Substitutions in a minibinder against a YodL-like protein

The starting design was a 73-residue minibinder, modelled with its four-stranded sheet and N-terminal loop lying against the YodL-like protein of Falsibacillus pallidus. All structures and changes in binding described here were computed, not measured.

Target sequence: MALMEKLKIRRALEKEMDLTLFQTPEYGQEKGYSQVYRTIISSRSHEEALNYLFKKFSVPDLMPKEFEGRFMGTGDIVLIDEYRGGQHYFQLKSGGWKKINRVHLR

Starting binder sequence: QSNPYDYVILDFFDVKGHNVAIFSRAAEDDPDKGTLYVNVNGKVYRIPYKSLEEMERLAKKVAEALKAYLASQ

Computed backbone of the complex, before any changes:
Amino acid sequence: MALMEKLKIRRALEKEMDLTLFQTPEYGQEKGYSQVYRTIISSRSHEEALNYLFKKFSVPDLMPKEFEGRFMGTGDIVLIDEYRGGQHYFQLKSGGWKKINRVHLR
Amino acid sequence: QSNPYDYVILDFFDVKGHNVAIFSRAAEDDPDKGTLYVNVNGKVYRIPYKSLEEMERLAKKVAEALKAYLASQ
């Protein structure tokens, strides 16, 4: 398959995902989450979208200049809104992301 | 300027509330060379490497050392 055809197929599989990052004010808190960042990206999967945010908020060169939150860490929550595809909540754990119920966002 | 897609996630772990994330970013002129980024609780260390074998050895060595060190704190 030619490179241009592979690129067209990859882009056809991408979906718009509205991503919201939630953090507690300090690391280790179990409640007091607030929205600290929101963006819309095109992504082929939840994993790709979560990795995008993880890199963005773990590499200083990628963090938005006026971002006032902290580096991403365990306990942080991401909402992926796929519009018709529903809303999906993920919490960062050691070794990766775990899908959680919305009620954990307190 | 930088693009998240230029970075590869190599490791992420938590030891006693200390978060460690390890990434690599290849050099623009040589895909086998680059920089290892190690984020420890928001403090970032940059370690150059000259081969993919060195990158893998360094990432493993750093992770093992940090796990042992942080566990001892």
């Amino acid at each position: 398959m030619a490179l241009m055809e592979k690129l067209k197929i990859r882009r056809a599989l991408e979906k718009e995902m509205d991503l919201t990052l939630f953090q507690t004010p300090e690391y280790g808190q179990e409640k007091g989450y607030s929205q600290v960042y929101r963006t819309i990206i095109s992504s082929r999967s939840h994993e790709e979208a979560l990795n995008y945010l993880f890199k963005k908020f773990s590499v200083p060169d990628l963090m938005p200049k006026e971002f006032e939150g902290r580096f991403m860490g365990t306990g942080d929550i991401v909402l992926i809104d796929e519009y018709r595809g529903g809303q999906h909540y993920f919490q960062l754990k050691s070794g990766g992301w775990k899908k959680i119920n919305r009620v954990h966002l307190r | 300027q930088s693009n998240p897609y230029d970075y590869v996630i190599l490791d992420f772990f938590d030891v006693k509330g200390h978060n460690v994330a390890i990434f690599s970013r290849a050099a623009e002129d040589d895909p086998d060379k680059g920089t290892l980024y190690v984020n420890v609780n928001g403090k970032v260390y940059r370690i150059p490497y000259k081969s993919l074998e060195e990158m893998e050895r360094l990432a493993k060595k750093v992770a093992e050392a940090l796990k042992a060190y942080l566990a001892s704190q």

The binder's N-terminal loop rested on a helical region of the target that included Tyr52, Lys55 and Leu62. In the sheet, binder residues Ile9, Phe12, Ala21 and Phe23 gathered around the target's Phe54. On one side, the binder's Asp14 and Asn19 formed hydrogen bonds with target loops, and on the other its fourth strand reached the target's Pro60 and Asp61. Each round applied substitutions to the best binder so far, called the parent sequence, and was judged against it.

Round 1 made A21L in the second strand, where the alanine lay against the target's Phe54. Predicted affinity was far lower, and the variant could not be placed on the target with confidence. Leucine is hydrophobic enough for an aromatic neighbour, so the likely trouble was its size, in a space that suited a methyl group.

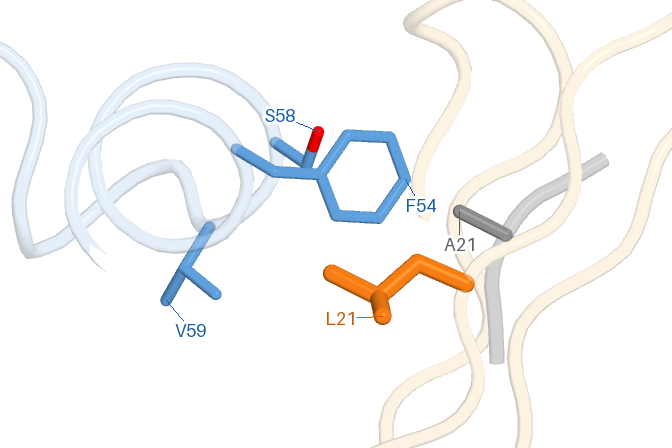
The A21L substitution, with the old side chain in gray, the new one in orange, and target residues Phe54, Ser58 and Val59 in blue. Here and below, any dashes link polar atoms that lie close in one sampled model; the text counts only contacts that most of the models share.

Round 2 combined A21I, again facing the target's Phe54, with R46V, which replaced a fourth-strand arginine salt-bridged to the target's Asp61. The pair scored far below the parent sequence and gave no reliable binding arrangement. Crowding at position 21 would agree with round 1, although its effect could not be separated from the loss of the arginine.

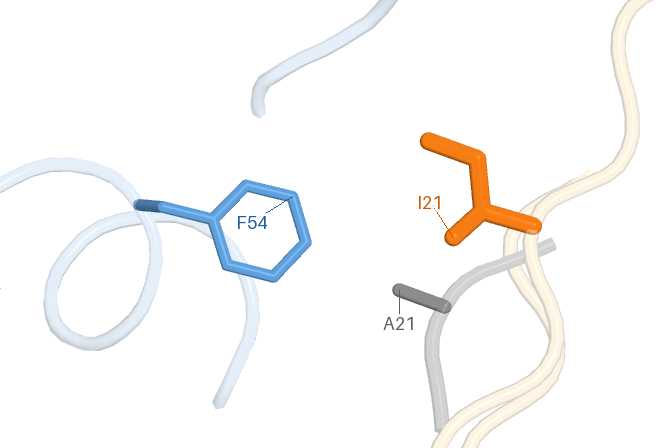
The A21I substitution beside target Phe54.

In round 3, Y7F accompanied A21Q. The binder's loop residue Tyr7 had touched the target's Val59 and Leu62 and formed a backbone hydrogen bond to Lys55, while Ala21 met target Phe54. These substitutions were expected to hurt greatly, and the binder's position became uncertain. Phenylalanine removes only a hydroxyl, so the larger, polar glutamine was the more plausible cause, but neither was tested alone.

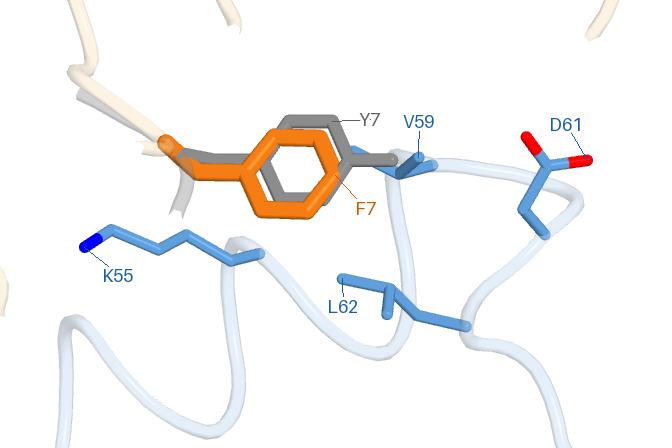
Y7F overlaid on the parent pose, with target Lys55, Val59, Asp61 and Leu62.

Round 4 introduced I9E and N39D. In the first strand, Ile9 had nestled against the target's Asn51, Phe54 and Lys55, and in the third, Asn39 had hydrogen-bonded to the backbone of target Ser58. The variant scored far below the parent sequence, with no dependable model of the complex. Glutamate may have put a charge in a largely nonpolar contact, and aspartate cannot donate a hydrogen bond as asparagine does. Either could have been responsible.

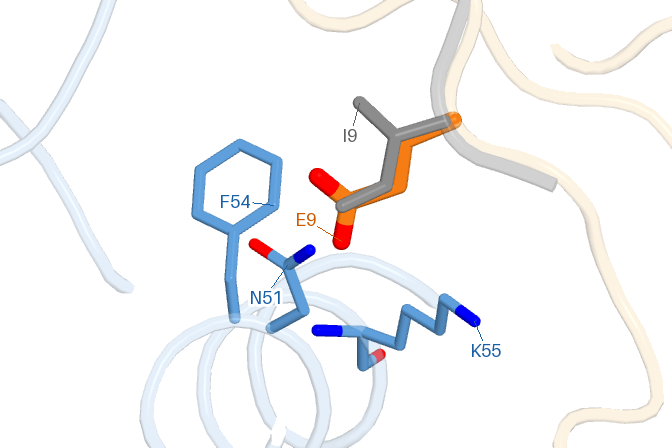
I9E overlaid on the parent pose, with target Asn51, Phe54 and Lys55.

Round 5 changed the same isoleucine alone, through I9V. Predicted affinity was lower. Valine still met the target's Phe54 and Lys55 but no longer reached Asn51, suggesting that the extra carbon of isoleucine filled useful space along the helix.

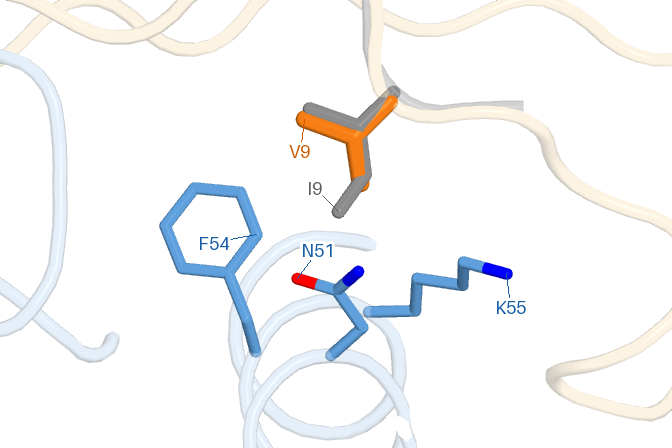
The I9V substitution among target Asn51, Phe54 and Lys55.

Round 6 tested Y7K, replacing the ring that lay on the target's Val59 and Leu62. This was expected to hurt severely, and no well-defined complex emerged. A positive charge was probably a poor match for those nonpolar side chains, particularly with the target's Lys55 close by.

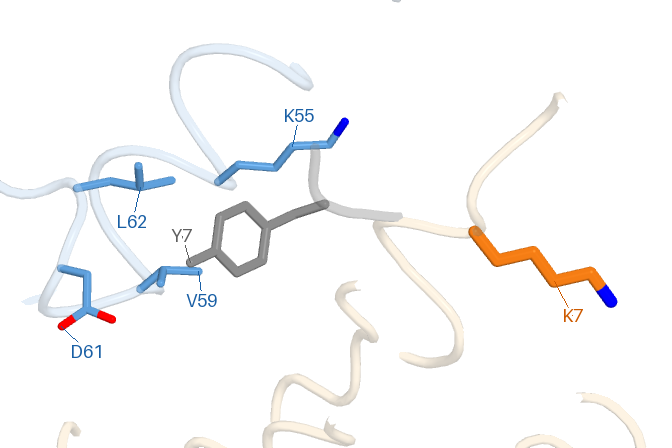
Y7K overlaid on the parent pose, near target Lys55, Val59, Asp61 and Leu62.

Round 7 made P4S in the N-terminal loop, where proline touched the target's Tyr52, Lys55 and Leu62 and formed a backbone hydrogen bond to that lysine. Predicted affinity was much lower, and the binder had no clear placement. Small, polar serine presumably offered too little nonpolar surface, and it may also have loosened the loop.

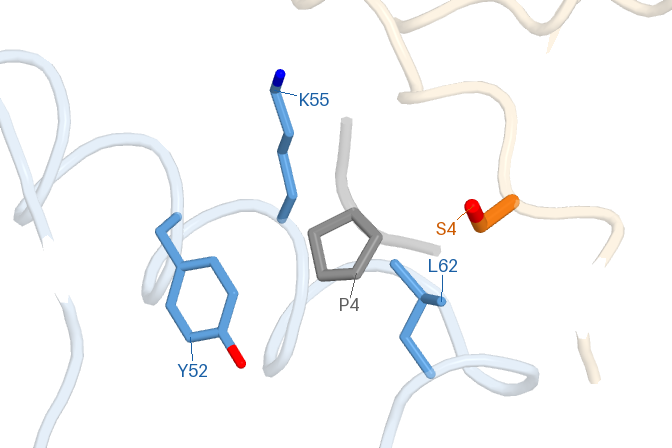
P4S overlaid on the parent pose, with target Tyr52, Lys55 and Leu62.

Round 8 paired F13W with F23D. The binder's Phe13, in the first strand, only grazed target Ser94, whereas its Phe23, in the second, contacted the target's Phe54, Lys55, Ser58 and Val59. The variant scored far below the parent sequence and yielded no trustworthy interface. Suspicion fell mainly on F23D, which exchanged a central aromatic ring for a short, charged group that is costly to remove from water.

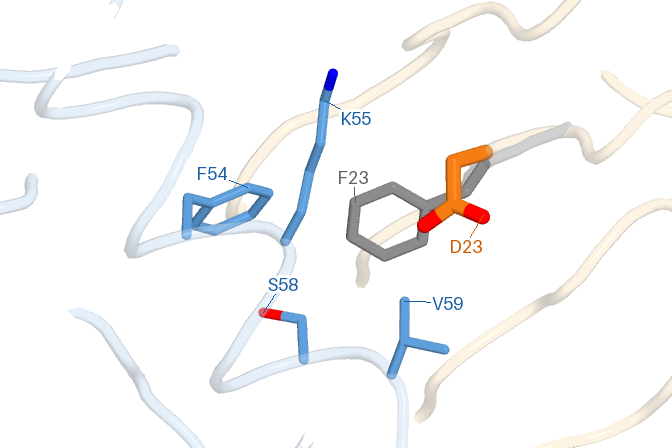
F23D overlaid on the parent pose, with target Phe54, Lys55, Ser58 and Val59.

In round 9, V44R replaced the fourth-strand valine that rested on the target's Pro60. Predicted affinity was far lower, with the binding geometry left unresolved. A proline ring offers a compact nonpolar surface, which a long, charged arginine probably fitted poorly.

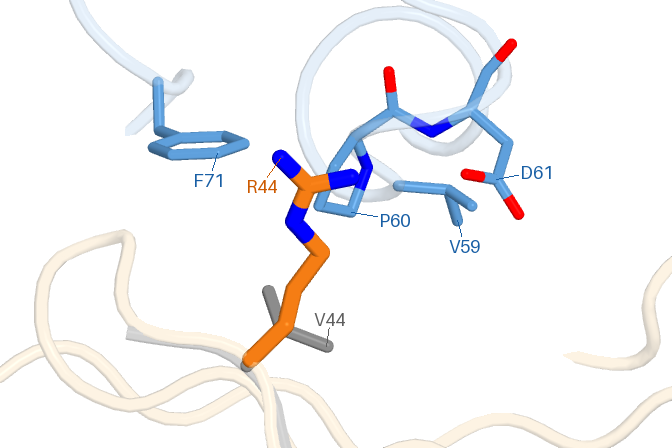
V44R overlaid on the parent pose, with target Val59, Pro60, Asp61 and Phe71.

Round 10 tested F13W alone, at the position that brushed the target's Ser94. It scored about level with the parent sequence and was not kept. Tryptophan made only glancing contact with the target's Ser94 and Gly95, so this side chain appeared to contribute little. The result also pointed to F23D as the source of the loss in round 8.

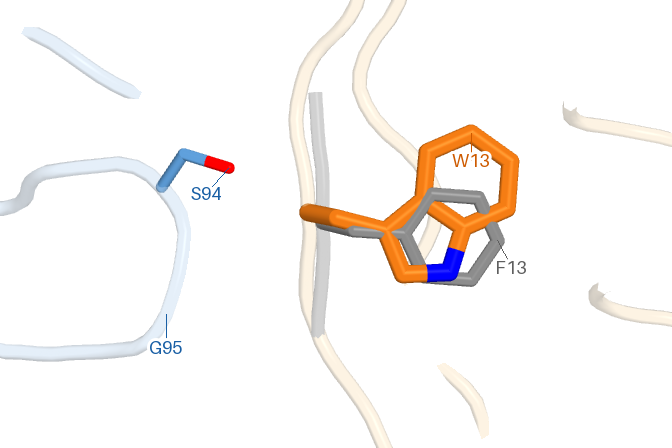
The F13W substitution near target Ser94 and Gly95.

Round 11 made P4I, at the proline that lay among the target's Tyr52, Lys55 and Leu62. Predicted affinity was higher, and this variant became the parent sequence. Isoleucine kept those neighbours and also reached target Lys56, although the backbone hydrogen bond from position 4 disappeared. Elsewhere, binder Ser2 and Tyr5 lost their contacts with target Leu62 and Tyr52, and binder Arg46 lost its salt bridge. Better nonpolar packing apparently outweighed these losses. Taken with P4S, this suggested that the position needed hydrophobic surface more than the rigidity of proline.

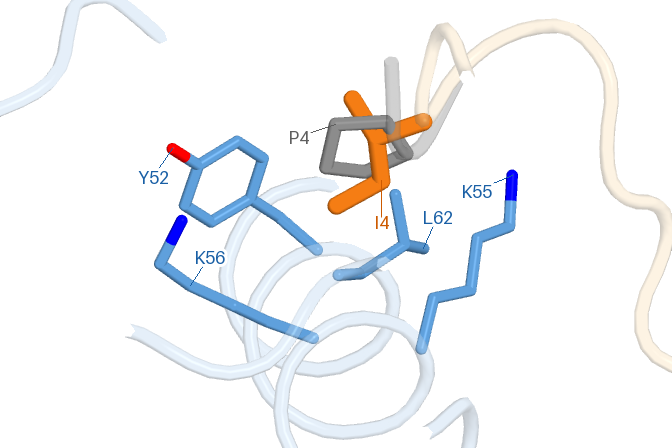
The P4I substitution among target Tyr52, Lys55, Lys56 and Leu62.

Round 12 combined I4V and F23L. In the new parent sequence, Ile4 touched the target's Tyr52, Lys55, Lys56 and Leu62, while Phe23 now lay only against target Ser58 and Val59. The pair scored above the parent sequence, and both substitutions were carried forward. Val4 gave up only target Lys56, and Leu23 met target Lys55 and Val59. The binder's Tyr5 contact and Arg46 salt bridge returned, and its Tyr37 came against target Val59. Slightly smaller hydrophobic side chains may have let the surfaces settle together, though neither substitution could be credited separately.

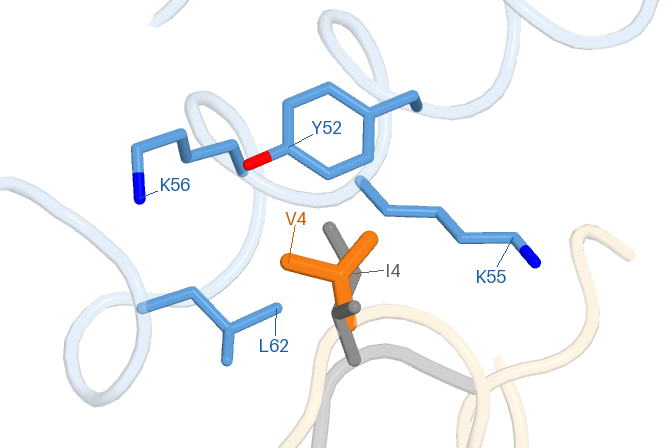
The I4V substitution with target Tyr52, Lys55, Lys56 and Leu62.

Round 13 made F12L and F13S in the first strand. Phe12 had sat among the target's Phe54, Thr74, Leu92 and Ser94, with a main-chain hydrogen bond to Gly95, while binder Phe13 merely skimmed the surface. Together the substitutions were expected to hurt greatly, and no convincing complex was obtained. Losing the well-surrounded ring at position 12 seemed the likelier cause, but serine might also have destabilized the strand.

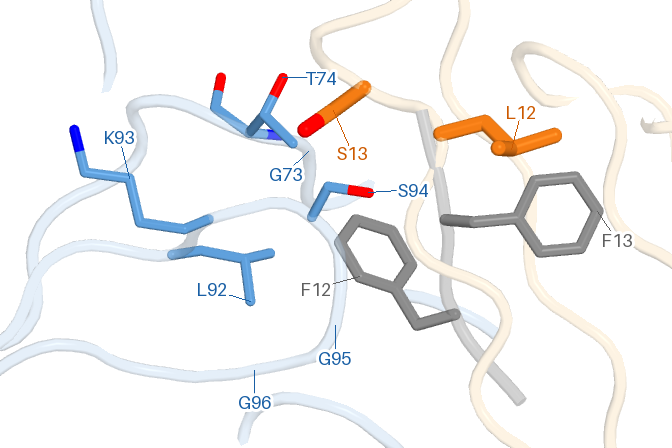
F12L and F13S overlaid on the parent pose, with target residues including Thr74, Leu92, Ser94 and Gly95.

Round 14 joined Y5E, at the loop tyrosine touching target Tyr52, with F12Y, at the ring between target Phe54, Thr74 and Leu92. Predicted affinity was essentially unchanged, so the parent sequence stayed. Glu5 made no lasting contact. Tyr12 kept most of the earlier packing and the bond to target Gly95, and added hydrogen bonds to the side chain and backbone of target Thr74. Binder Asp14 gained contacts with target Thr74 and Ser94, but the binder's Tyr37 contact and Arg46 salt bridge were lost. An aromatic ring with a hydroxyl thus seemed acceptable at position 12, although gains and losses may have cancelled.

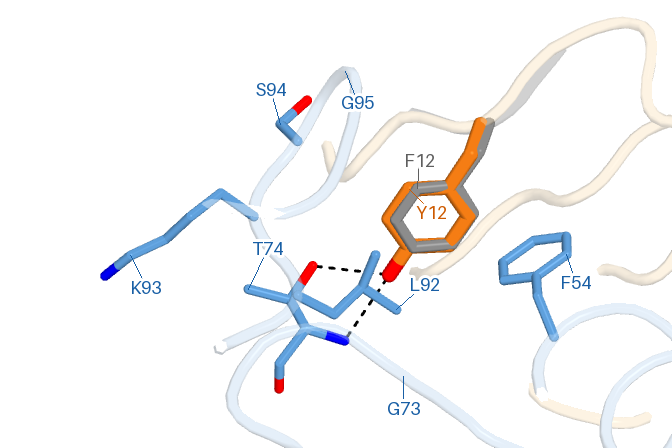
The F12Y substitution with target residues including Phe54, Thr74, Leu92 and Ser94.

In round 15, L23W replaced the leucine lying against the target's Lys55 and Val59. The variant scored far below the parent sequence and could not be positioned reliably. Since both phenylalanine and leucine had been accommodated here, the double ring of tryptophan probably exceeded the available space.

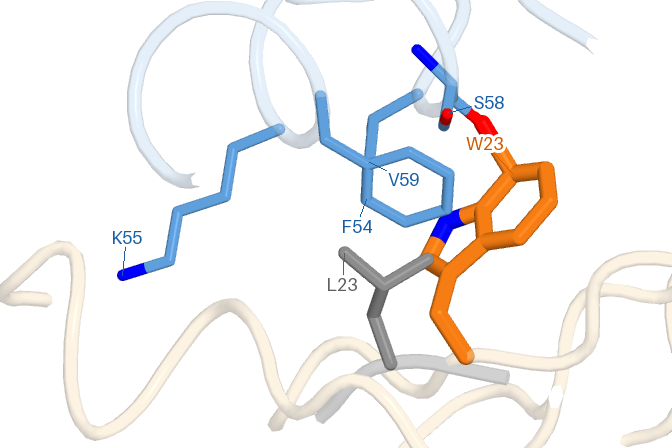
L23W overlaid on the parent pose, with target Phe54, Lys55, Ser58 and Val59.

Round 16 introduced N3W and V44I. The loop residue Asn3 had scarcely reached target Leu62, and Val44 had rested on target Pro60. Predicted affinity was lower. Trp3 now lay against that leucine and Ile44 still met the proline, but binder Tyr5 parted from target Tyr52, and binder Asn19 lost a hydrogen bond to target Thr74. Added bulk at either site may have shifted the binder enough to disturb contacts elsewhere.

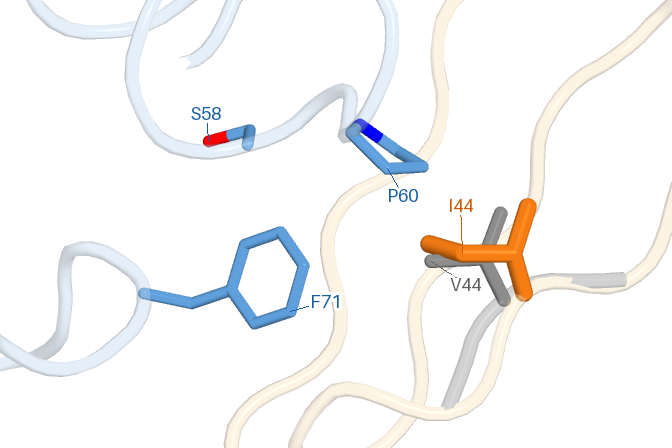
The V44I substitution near target Ser58, Pro60 and Phe71.

Round 17 combined Y7M and F13L. Tyr7 had contacted the target's Lys55, Val59 and Leu62, while Phe13 lightly brushed target Ser94 and Gly95. The pair was expected neither to help nor to hurt appreciably, and was not adopted. Met7 retained only the packing and backbone hydrogen bond with target Lys55, and Leu13 stayed peripheral. Binder Phe12 gained contacts with target Gly73 and Lys93, and binder Asp14 hydrogen-bonded to target Thr74. The contrast with Y7K suggested that the charge of lysine had mattered more than the missing ring.

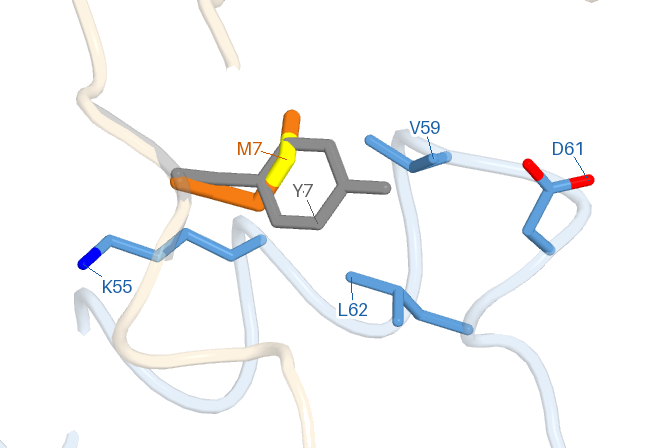
The Y7M substitution with target Lys55, Val59, Asp61 and Leu62.

The best design was therefore the one from round 12, which differed from the start by P4V and F23L. Its predicted affinity was far higher than that of the starting design, and its interface was modelled with confidence.

Final binder sequence: QSNVYDYVILDFFDVKGHNVAILSRAAEDDPDKGTLYVNVNGKVYRIPYKSLEEMERLAKKVAEALKAYLASQ

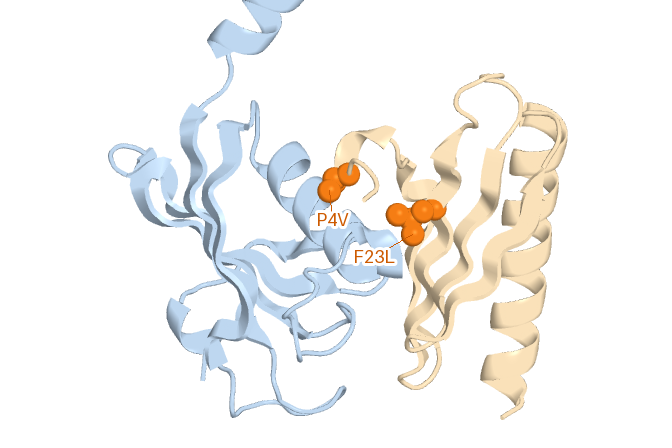
The whole final complex, with the target in pale blue, the binder in pale orange, and the side chains that differ from the start as orange spheres.

Against this target, the predictions favored closely fitted, uncharged side chains over the surface formed by its Tyr52, Phe54, Lys55, Val59, Pro60 and Leu62. On the binder, that meant valine or isoleucine at position 4, tyrosine or possibly methionine at 7, isoleucine at 9 and probably an aromatic ring at 12. It also meant a small alanine at 21, a moderate hydrophobe such as leucine at 23 and valine at 44. Binder Asp14, Asn19 and Asn39 supplied hydrogen bonds around this core, though their separate worth was not established. The binder's Arg46 salt bridge came and went among well-scoring variants, and position 13 tolerated other large nonpolar residues.

The predictions disfavored the charged residues tried at binder positions 7, 23 and 44, and probably at 9, along with serine at 4 and a shorter side chain at 9. They also disfavored enlarging Ala21 or placing tryptophan at 23, so a hydrophobic residue was expected to help only where its size matched the space.